The target is a BON domain-containing protein from *Rhizobium*, and the binder is an 86-residue minibinder built from three helices. Both chains are numbered from 1.

Target sequence: MVFKERTFFGTDPGDVAADQPADLEARVADTLAAMRDIEASDVSVVSRGNTIVLSGFIGSPDEADRAVEAAKSVEGVNEVVNQLTIPEMRN

Starting binder sequence: SNKLKKEIKKFKKIIKKGRKIMRNLKKVLKKMSKKERKKYLKKLLKNFEKTFIELKKLPEENPEVRQLLITLRIFIFQVERKLREN

Predicted structure:
Amino acid sequence: MVFKERTFFGTDPGDVAADQPADLEARVADTLAAMRDIEASDVSVVSRGNTIVLSGFIGSPDEADRAVEAAKSVEGVNEVVNQLTIPEMRN
Amino acid sequence: SNKLKKEIKKFKKIIKKGRKIMRNLKKVLKKMSKKERKKYLKKLLKNFEKTFIELKKLPEENPEVRQLLITLRIFIFQVERKLREN
């Protein structure tokens, strides 16, 4: 017998099971968390109506750009405000 | 209410500790065997899932509650991925 590992939210991104998140913040968070090329664990996602504010920490300017673009791609998002900080890297 | 504020403060402490764990997760896992990583990630995941279930009992219209839930959602997803890829 092969046991499939459980997912807590039923969360392959195309999965329409009862766990499909209804609100914008959760859908953006899922989109960011699914990205293989960013570390989203320090990112905060807040909605103000149809505007998403991304804040917290991300690893590089390129990662920030990708996170902003991914958030913009979520249905219902009209605008993304980028408040992400790159922890002390180089200036 | 005072009860809500106390509960939110409790969860903020738990999430702050979780965030520190997530920031250092790659480094901590590097010191472990594959079997130890699986055990550690399963325990971490169970703790985050339990926290999420308890936090959902608070009113989600409160913006601090919503933000904590969103953070845990990201943590759970990321730990599940690491467990799958181990």

Read every statement about binding here as a prediction: the structures and the outcomes are all computed, and none has been measured.

In the starting model, helix 3 of the binder does most of the work. Its I70, R73 and I74 lie along the target helix that carries E25, A26, A29 and D30, with R73 forming a salt bridge to the target's D30. Further along, F77 meets the target's A33 and A34, while R81 and E85 reach the loop at M35 and R36. Helix 2 offers E49, F52 and I53 to the target's F8, and F52 also touches F9. Helix 1 adds R19 and R23, both paired with the target's D42. Each step below changes the best design so far, and a change is kept only if it is predicted to improve on it.

**Step 1: F77->G**

Would F77->G hurt how this binder sticks to the target? F77 sits on helix 3, its aromatic ring against the target's A33 and A34.

No, it should help, and by a large margin in the predictions. The mutation is carried forward. G77 keeps only a slight contact with A33, but its neighbor Q78 now hydrogen-bonds to the backbone of the target's A40, and R81 to that of R36. Perhaps removing the bulky ring lets the surrounding side chains settle closer to the target.

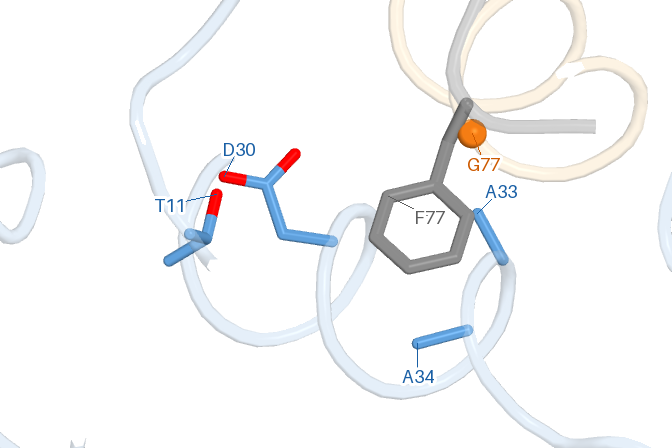
F77->G on the binder, with the target's T11, D30, A33 and A34. These views use one predicted model apiece and draw its polar contacts as dashes; the text follows the consensus of the predictions, so the two can differ.

**Step 2: E49->Q + I70->M**

Give a verdict on E49->Q + I70->M: tighter, looser, or same binding? E49, on helix 2, touches the target's F8. I70, on helix 3, rests against E25 and A26.

Looser, and far so, by prediction; the best design so far stays as it was. Yet Q49 still touches F8, and M70 even adds A29 to its contacts. The contacts don't explain the drop, and with two mutations made together, neither can be blamed alone.

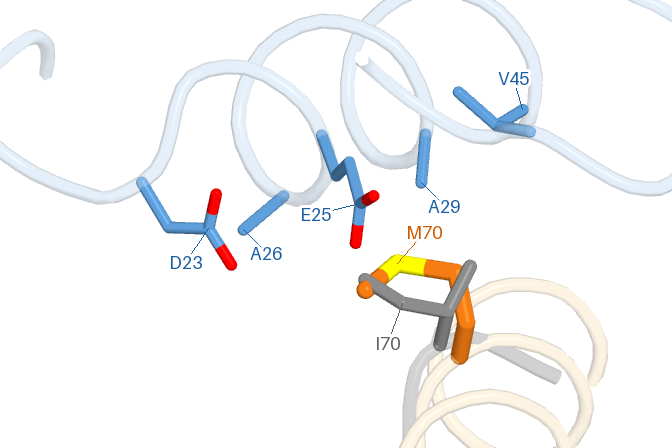
I70->M on the binder, with the target's D23, E25, A26, A29 and V45.

**Step 3: K9->R**

True or false: K9->R would boost the binder's affinity for the target. K9 is on helix 1 and has no steady contact with the target.

False; predicted affinity stays level, and the mutation is not kept. R9 has no steady contact either. One positive side chain replaces another away from the interface, so little change is what one would expect.

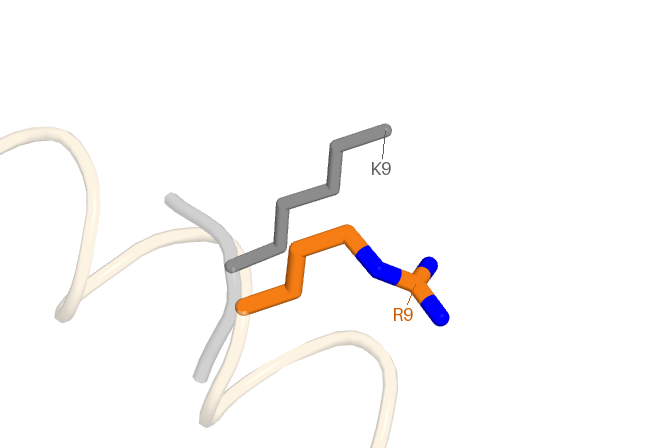
K9->R on the binder, with no target residue close enough to be drawn.

**Step 4: I53->K**

Would you be able to tell me whether I53->K damages the interface between this binder and the target? I53, on helix 2, touches the target's F8 with a greasy, branched side chain.

No, binding likely holds, according to the model, though the mutation isn't kept. K53 still touches F8. A lysine has a long hydrocarbon stretch below its charge, which may be enough to stand in for isoleucine here.

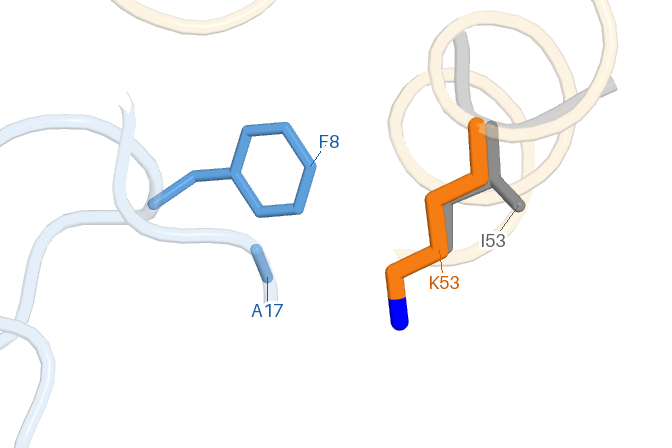
I53->K on the binder, with the target's F8 and A17.

**Step 5: Q78->K + E85->L**

Does the Q78->K + E85->L variant hold on to the target more tightly? Both residues are on helix 3. Q78 touches the target's A33, E39 and A40 and hydrogen-bonds to the backbone of A33, I38 and A40. E85 makes only a slight contact with R36.

Seemingly not; its grip is predicted to loosen a great deal, and the best design so far is unchanged. K78 keeps A33 and A40 and bonds to the backbone of M35 and I38, while L85 has no steady contact. Nearby, R81 loses its salt bridge with the target's E39. Placing another positive charge close to R81 may contribute, but the two mutations can't be separated.

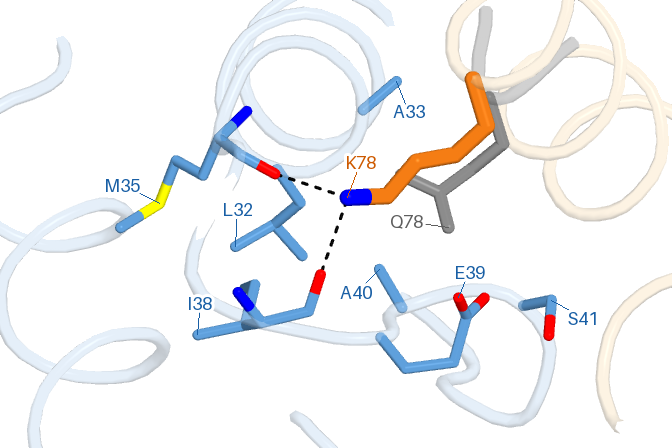
Q78->K on the binder, with the target's L32, A33, M35, I38, E39, A40 and S41.

**Step 6: R66->K**

If we swap in the R66->K variant, does the binder hold onto the target any differently? R66, near the start of helix 3, forms salt bridges with the target's D23 and E25.

Not really; the prediction is about the same as before, and R66 stays. K66 keeps the bridge to E25 but not the one to D23. The positive charge is still there, which probably matters more than the exact side chain.

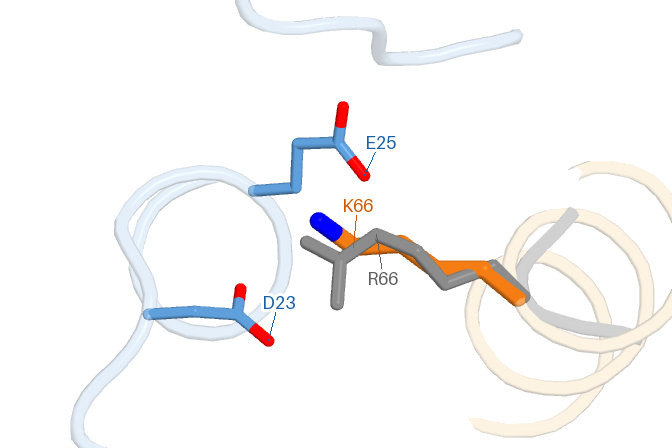
R66->K on the binder, with the target's D23 and E25.

**Step 7: E49->R**

Would E49->R hurt how this binder sticks to the target? This is the helix 2 position seen in step 2, where E49 touches the target's F8.

No, likely no real effect, by prediction, and E49 is retained. R49 touches F8 as well, and R81 gains contact with the target's A34. Even a reversed charge is tolerated, perhaps because F8 itself carries none.

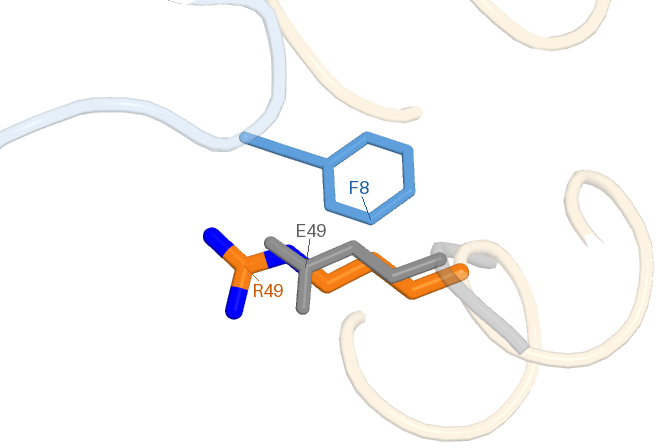
E49->R on the binder, with the target's F8.

**Step 8: K82->R**

Give a verdict on K82->R: tighter, looser, or same binding? K82, on helix 3, forms a salt bridge with the target's E39.

Same, as far as the model can tell, so K82 remains. R82 makes the same salt bridge. Both side chains are long and positive, so either can likely answer the negative E39.

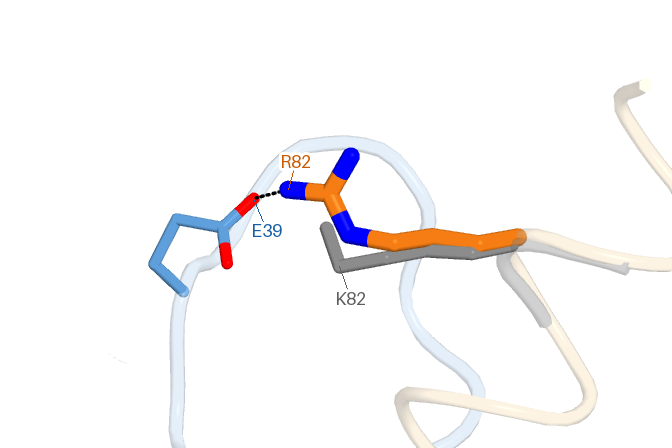
K82->R on the binder, with the target's E39.

**Step 9: I53->V**

True or false: I53->V would boost the binder's affinity for the target. Here is helix 2's I53 again, resting on the target's F8.

False; affinity is predicted to stay level, and I53 is kept. V53 still reaches F8. Valine is only slightly smaller and just as greasy, so the contact is probably little altered.

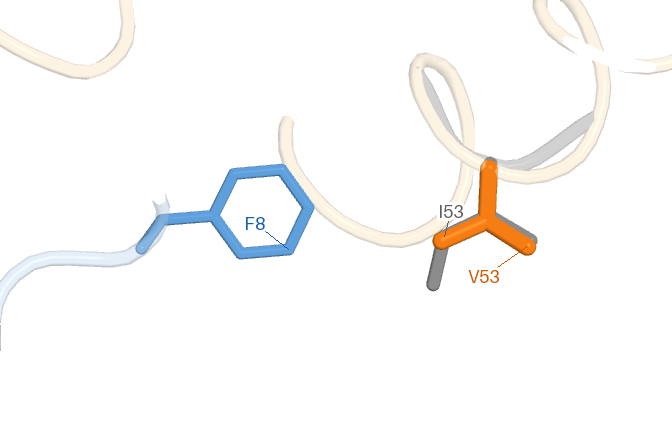
I53->V on the binder, with the target's F8.

**Step 10: R73->I**

Would you be able to tell me whether R73->I damages the interface between this binder and the target? R73 is on helix 3, touching the target's F9 and A26 and forming a salt bridge with D30.

Yes, binding likely suffers, and the predicted loss is large; R73 stays. The whole binder is modelled in a different position, with I73 now against the target's F9, R48 and V53. Isoleucine has no charge to pair with D30, and losing that salt bridge may be what unsettles the original arrangement.

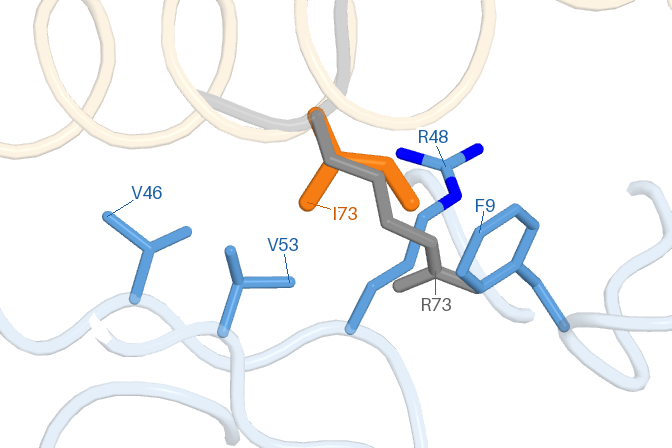
R73->I, with the old binder laid onto the new position, and the target's F9, V46, R48 and V53.

**Step 11: F52->Y**

Does the F52->Y variant hold on to the target more tightly? F52, on helix 2, lies against the target's F8 and F9.

Seemingly not; its predicted grip stays similar, and F52 remains. Y52 touches the same two phenylalanines. Tyrosine keeps the aromatic ring and adds only a hydroxyl, which seems to be neither a gain nor a burden.

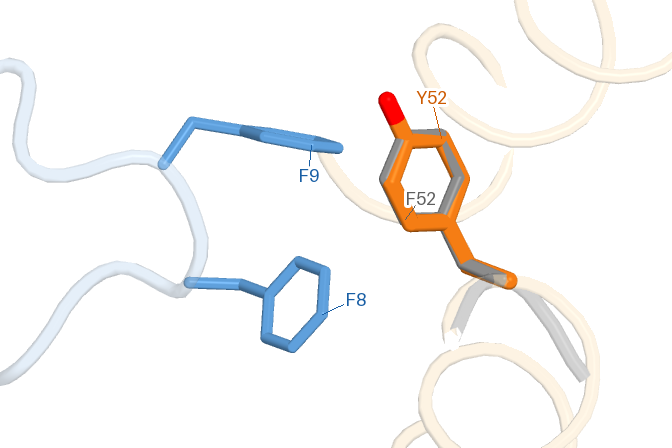
F52->Y on the binder, with the target's F8 and F9.

**Step 12: G18->L + Q78->M**

If we swap in the G18->L + Q78->M variant, does the binder hold onto the target any differently? G18, on helix 1, has no steady contact with the target. Q78 still has the contacts and backbone hydrogen bonds described in step 5.

Yes, it is predicted to hold on better, and both mutations are carried forward. L18 makes no steady contact. M78 gives up the hydrogen bonds but touches the target's A33, A40 and S41, and R81 trades its bridge to E39 for contact around A33 and A34. Greasy methionine may suit the alanines, while leucine favors a helix more than glycine does; which mutation matters more is unresolved.

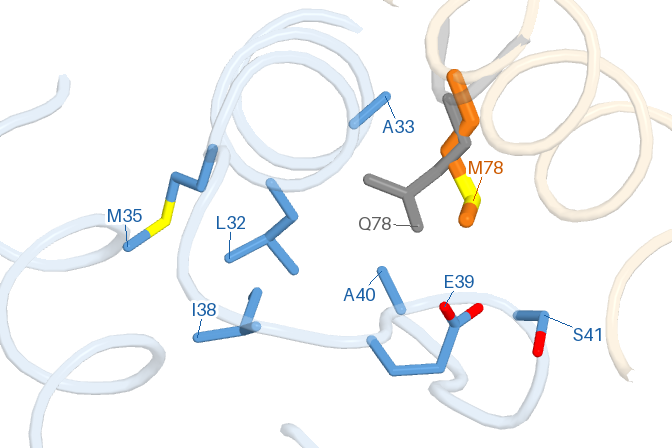
Q78->M on the binder, with the target's L32, A33, M35, I38, E39, A40 and S41.

**Step 13: I76->F + R81->W**

Would I76->F + R81->W hurt how this binder sticks to the target? On helix 3, I76 touches the target's F8 and F9. R81 touches A34, M35 and R36 and hydrogen-bonds to the backbone of A33.

Yes, it's predicted to hurt, so neither mutation is kept. F76 keeps both phenylalanines, but W81 keeps only A34, and E80 loses its contact with T7 and its hydrogen bond to the backbone of F8. Tryptophan can't replace arginine's charge and rich hydrogen bonding, a plausible part of the loss, though I76->F may share in it.

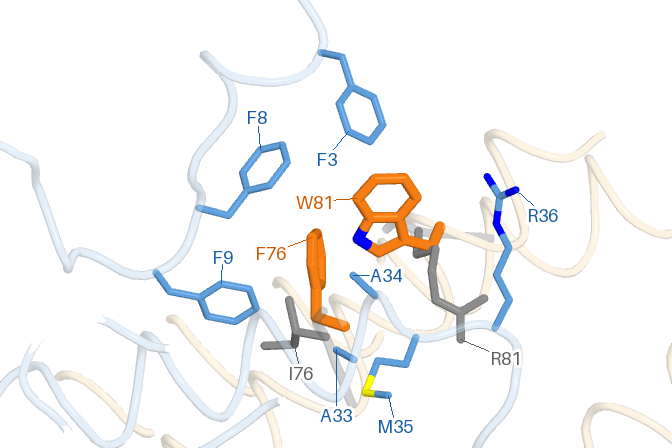
I76->F and R81->W on the binder, with the target's F3, F8, F9, A33, A34, M35 and R36.

**Step 14: R73->M + E80->N**

Give a verdict on R73->M + E80->N: tighter, looser, or same binding? R73 has its salt bridge with the target's D30 and its contacts with F9 and A26. E80, also on helix 3, touches T7 and hydrogen-bonds to the backbone of F8.

Looser, by a wide predicted margin; the best design so far stands. M73 keeps only A26, and N80 has just a faint contact with E5. E49 and I76 also lose F8. Uncharged methionine can't pair with D30, which fits step 10, but E80->N may contribute too.

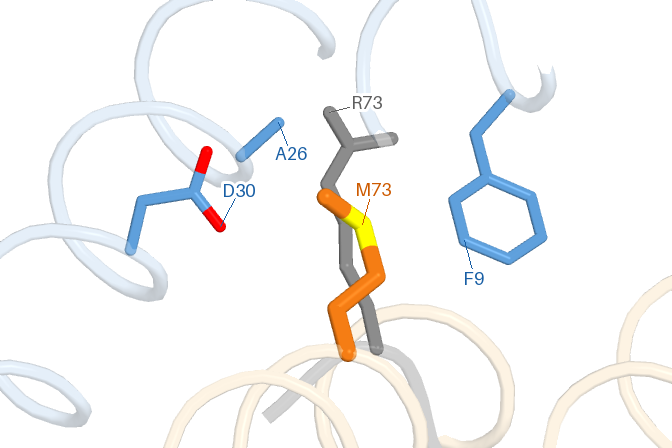
R73->M on the binder, with the target's F9, A26 and D30.

**Step 15: R23->K**

True or false: R23->K would boost the binder's affinity for the target. R23, on helix 1, forms a salt bridge with the target's D42.

False; predicted affinity stays level, and R23 is retained. K23 makes the same salt bridge, so a positive charge of either kind appears to serve.

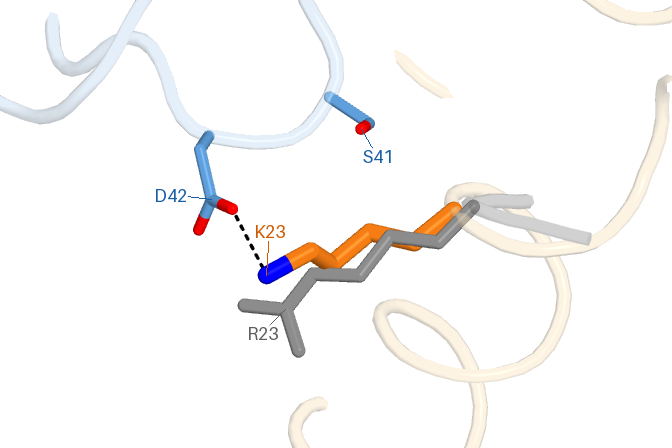
R23->K on the binder, with the target's S41 and D42.

**Step 16: G77->F + E85->D**

Would you be able to tell me whether G77->F + E85->D damages the interface between this binder and the target? The first mutation restores the starting residue at 77, where glycine has only a slight contact with the target's A33. E85 touches R36 and forms a salt bridge with it.

Yes, binding likely suffers, and heavily, in the model; neither mutation is kept. F77 gains contact with D30, A33 and A34, and D85 keeps its salt bridge. More contact doesn't mean a better fit: the ring may again be too bulky here, as step 1 suggests, although E85->D came along with it.

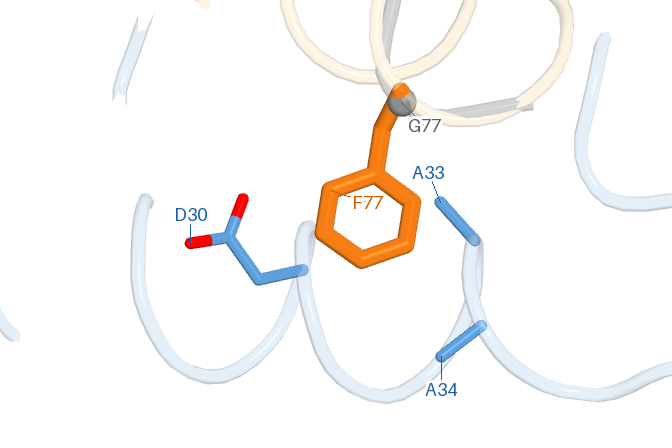
G77->F on the binder, with the target's D30, A33 and A34.

**Where the design ends up**

The best design overall is the one from step 12, carrying F77->G, G18->L and Q78->M. It is predicted to be far better than the start, though whether it truly binds is unknown.

Final binder sequence: SNKLKKEIKKFKKIIKKLRKIMRNLKKVLKKMSKKERKKYLKKLLKNFEKTFIELKKLPEENPEVRQLLITLRIFIGMVERKLREN

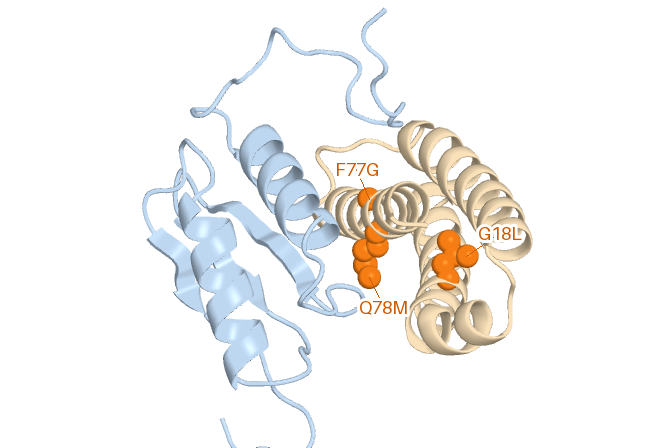
The whole final complex, target in pale blue and binder in pale orange, with the side chains that differ from the start as orange spheres.

**What this target wants from a binder**

The predictions favor a binder whose third helix carries the interface. At 73, facing the target's D30, they favor arginine: isoleucine alone is costly, and methionine does badly too, though in company with another mutation. At 77, beside A33 and A34, they favor glycine over phenylalanine, however many contacts the ring makes. At 78, methionine looks suitable and lysine doubtful, but both were tried only in pairs.

Around the target's acidic residues, a positive charge seems to be what counts: lysine and arginine are interchangeable at 66, 23 and 82, facing E25, D42 and E39. Against F8, helix 2 is forgiving. Position 53 accepts isoleucine, valine or lysine, 49 accepts glutamate or arginine, and 52 accepts either phenylalanine or tyrosine.

Some cautions are weaker, because the mutations came in pairs: keep I70, I76, E80, R81 and E85 unless a single change shows otherwise. Above all, avoid giving up the charge that meets D30, and avoid filling the space beside A33 and A34 with a large ring.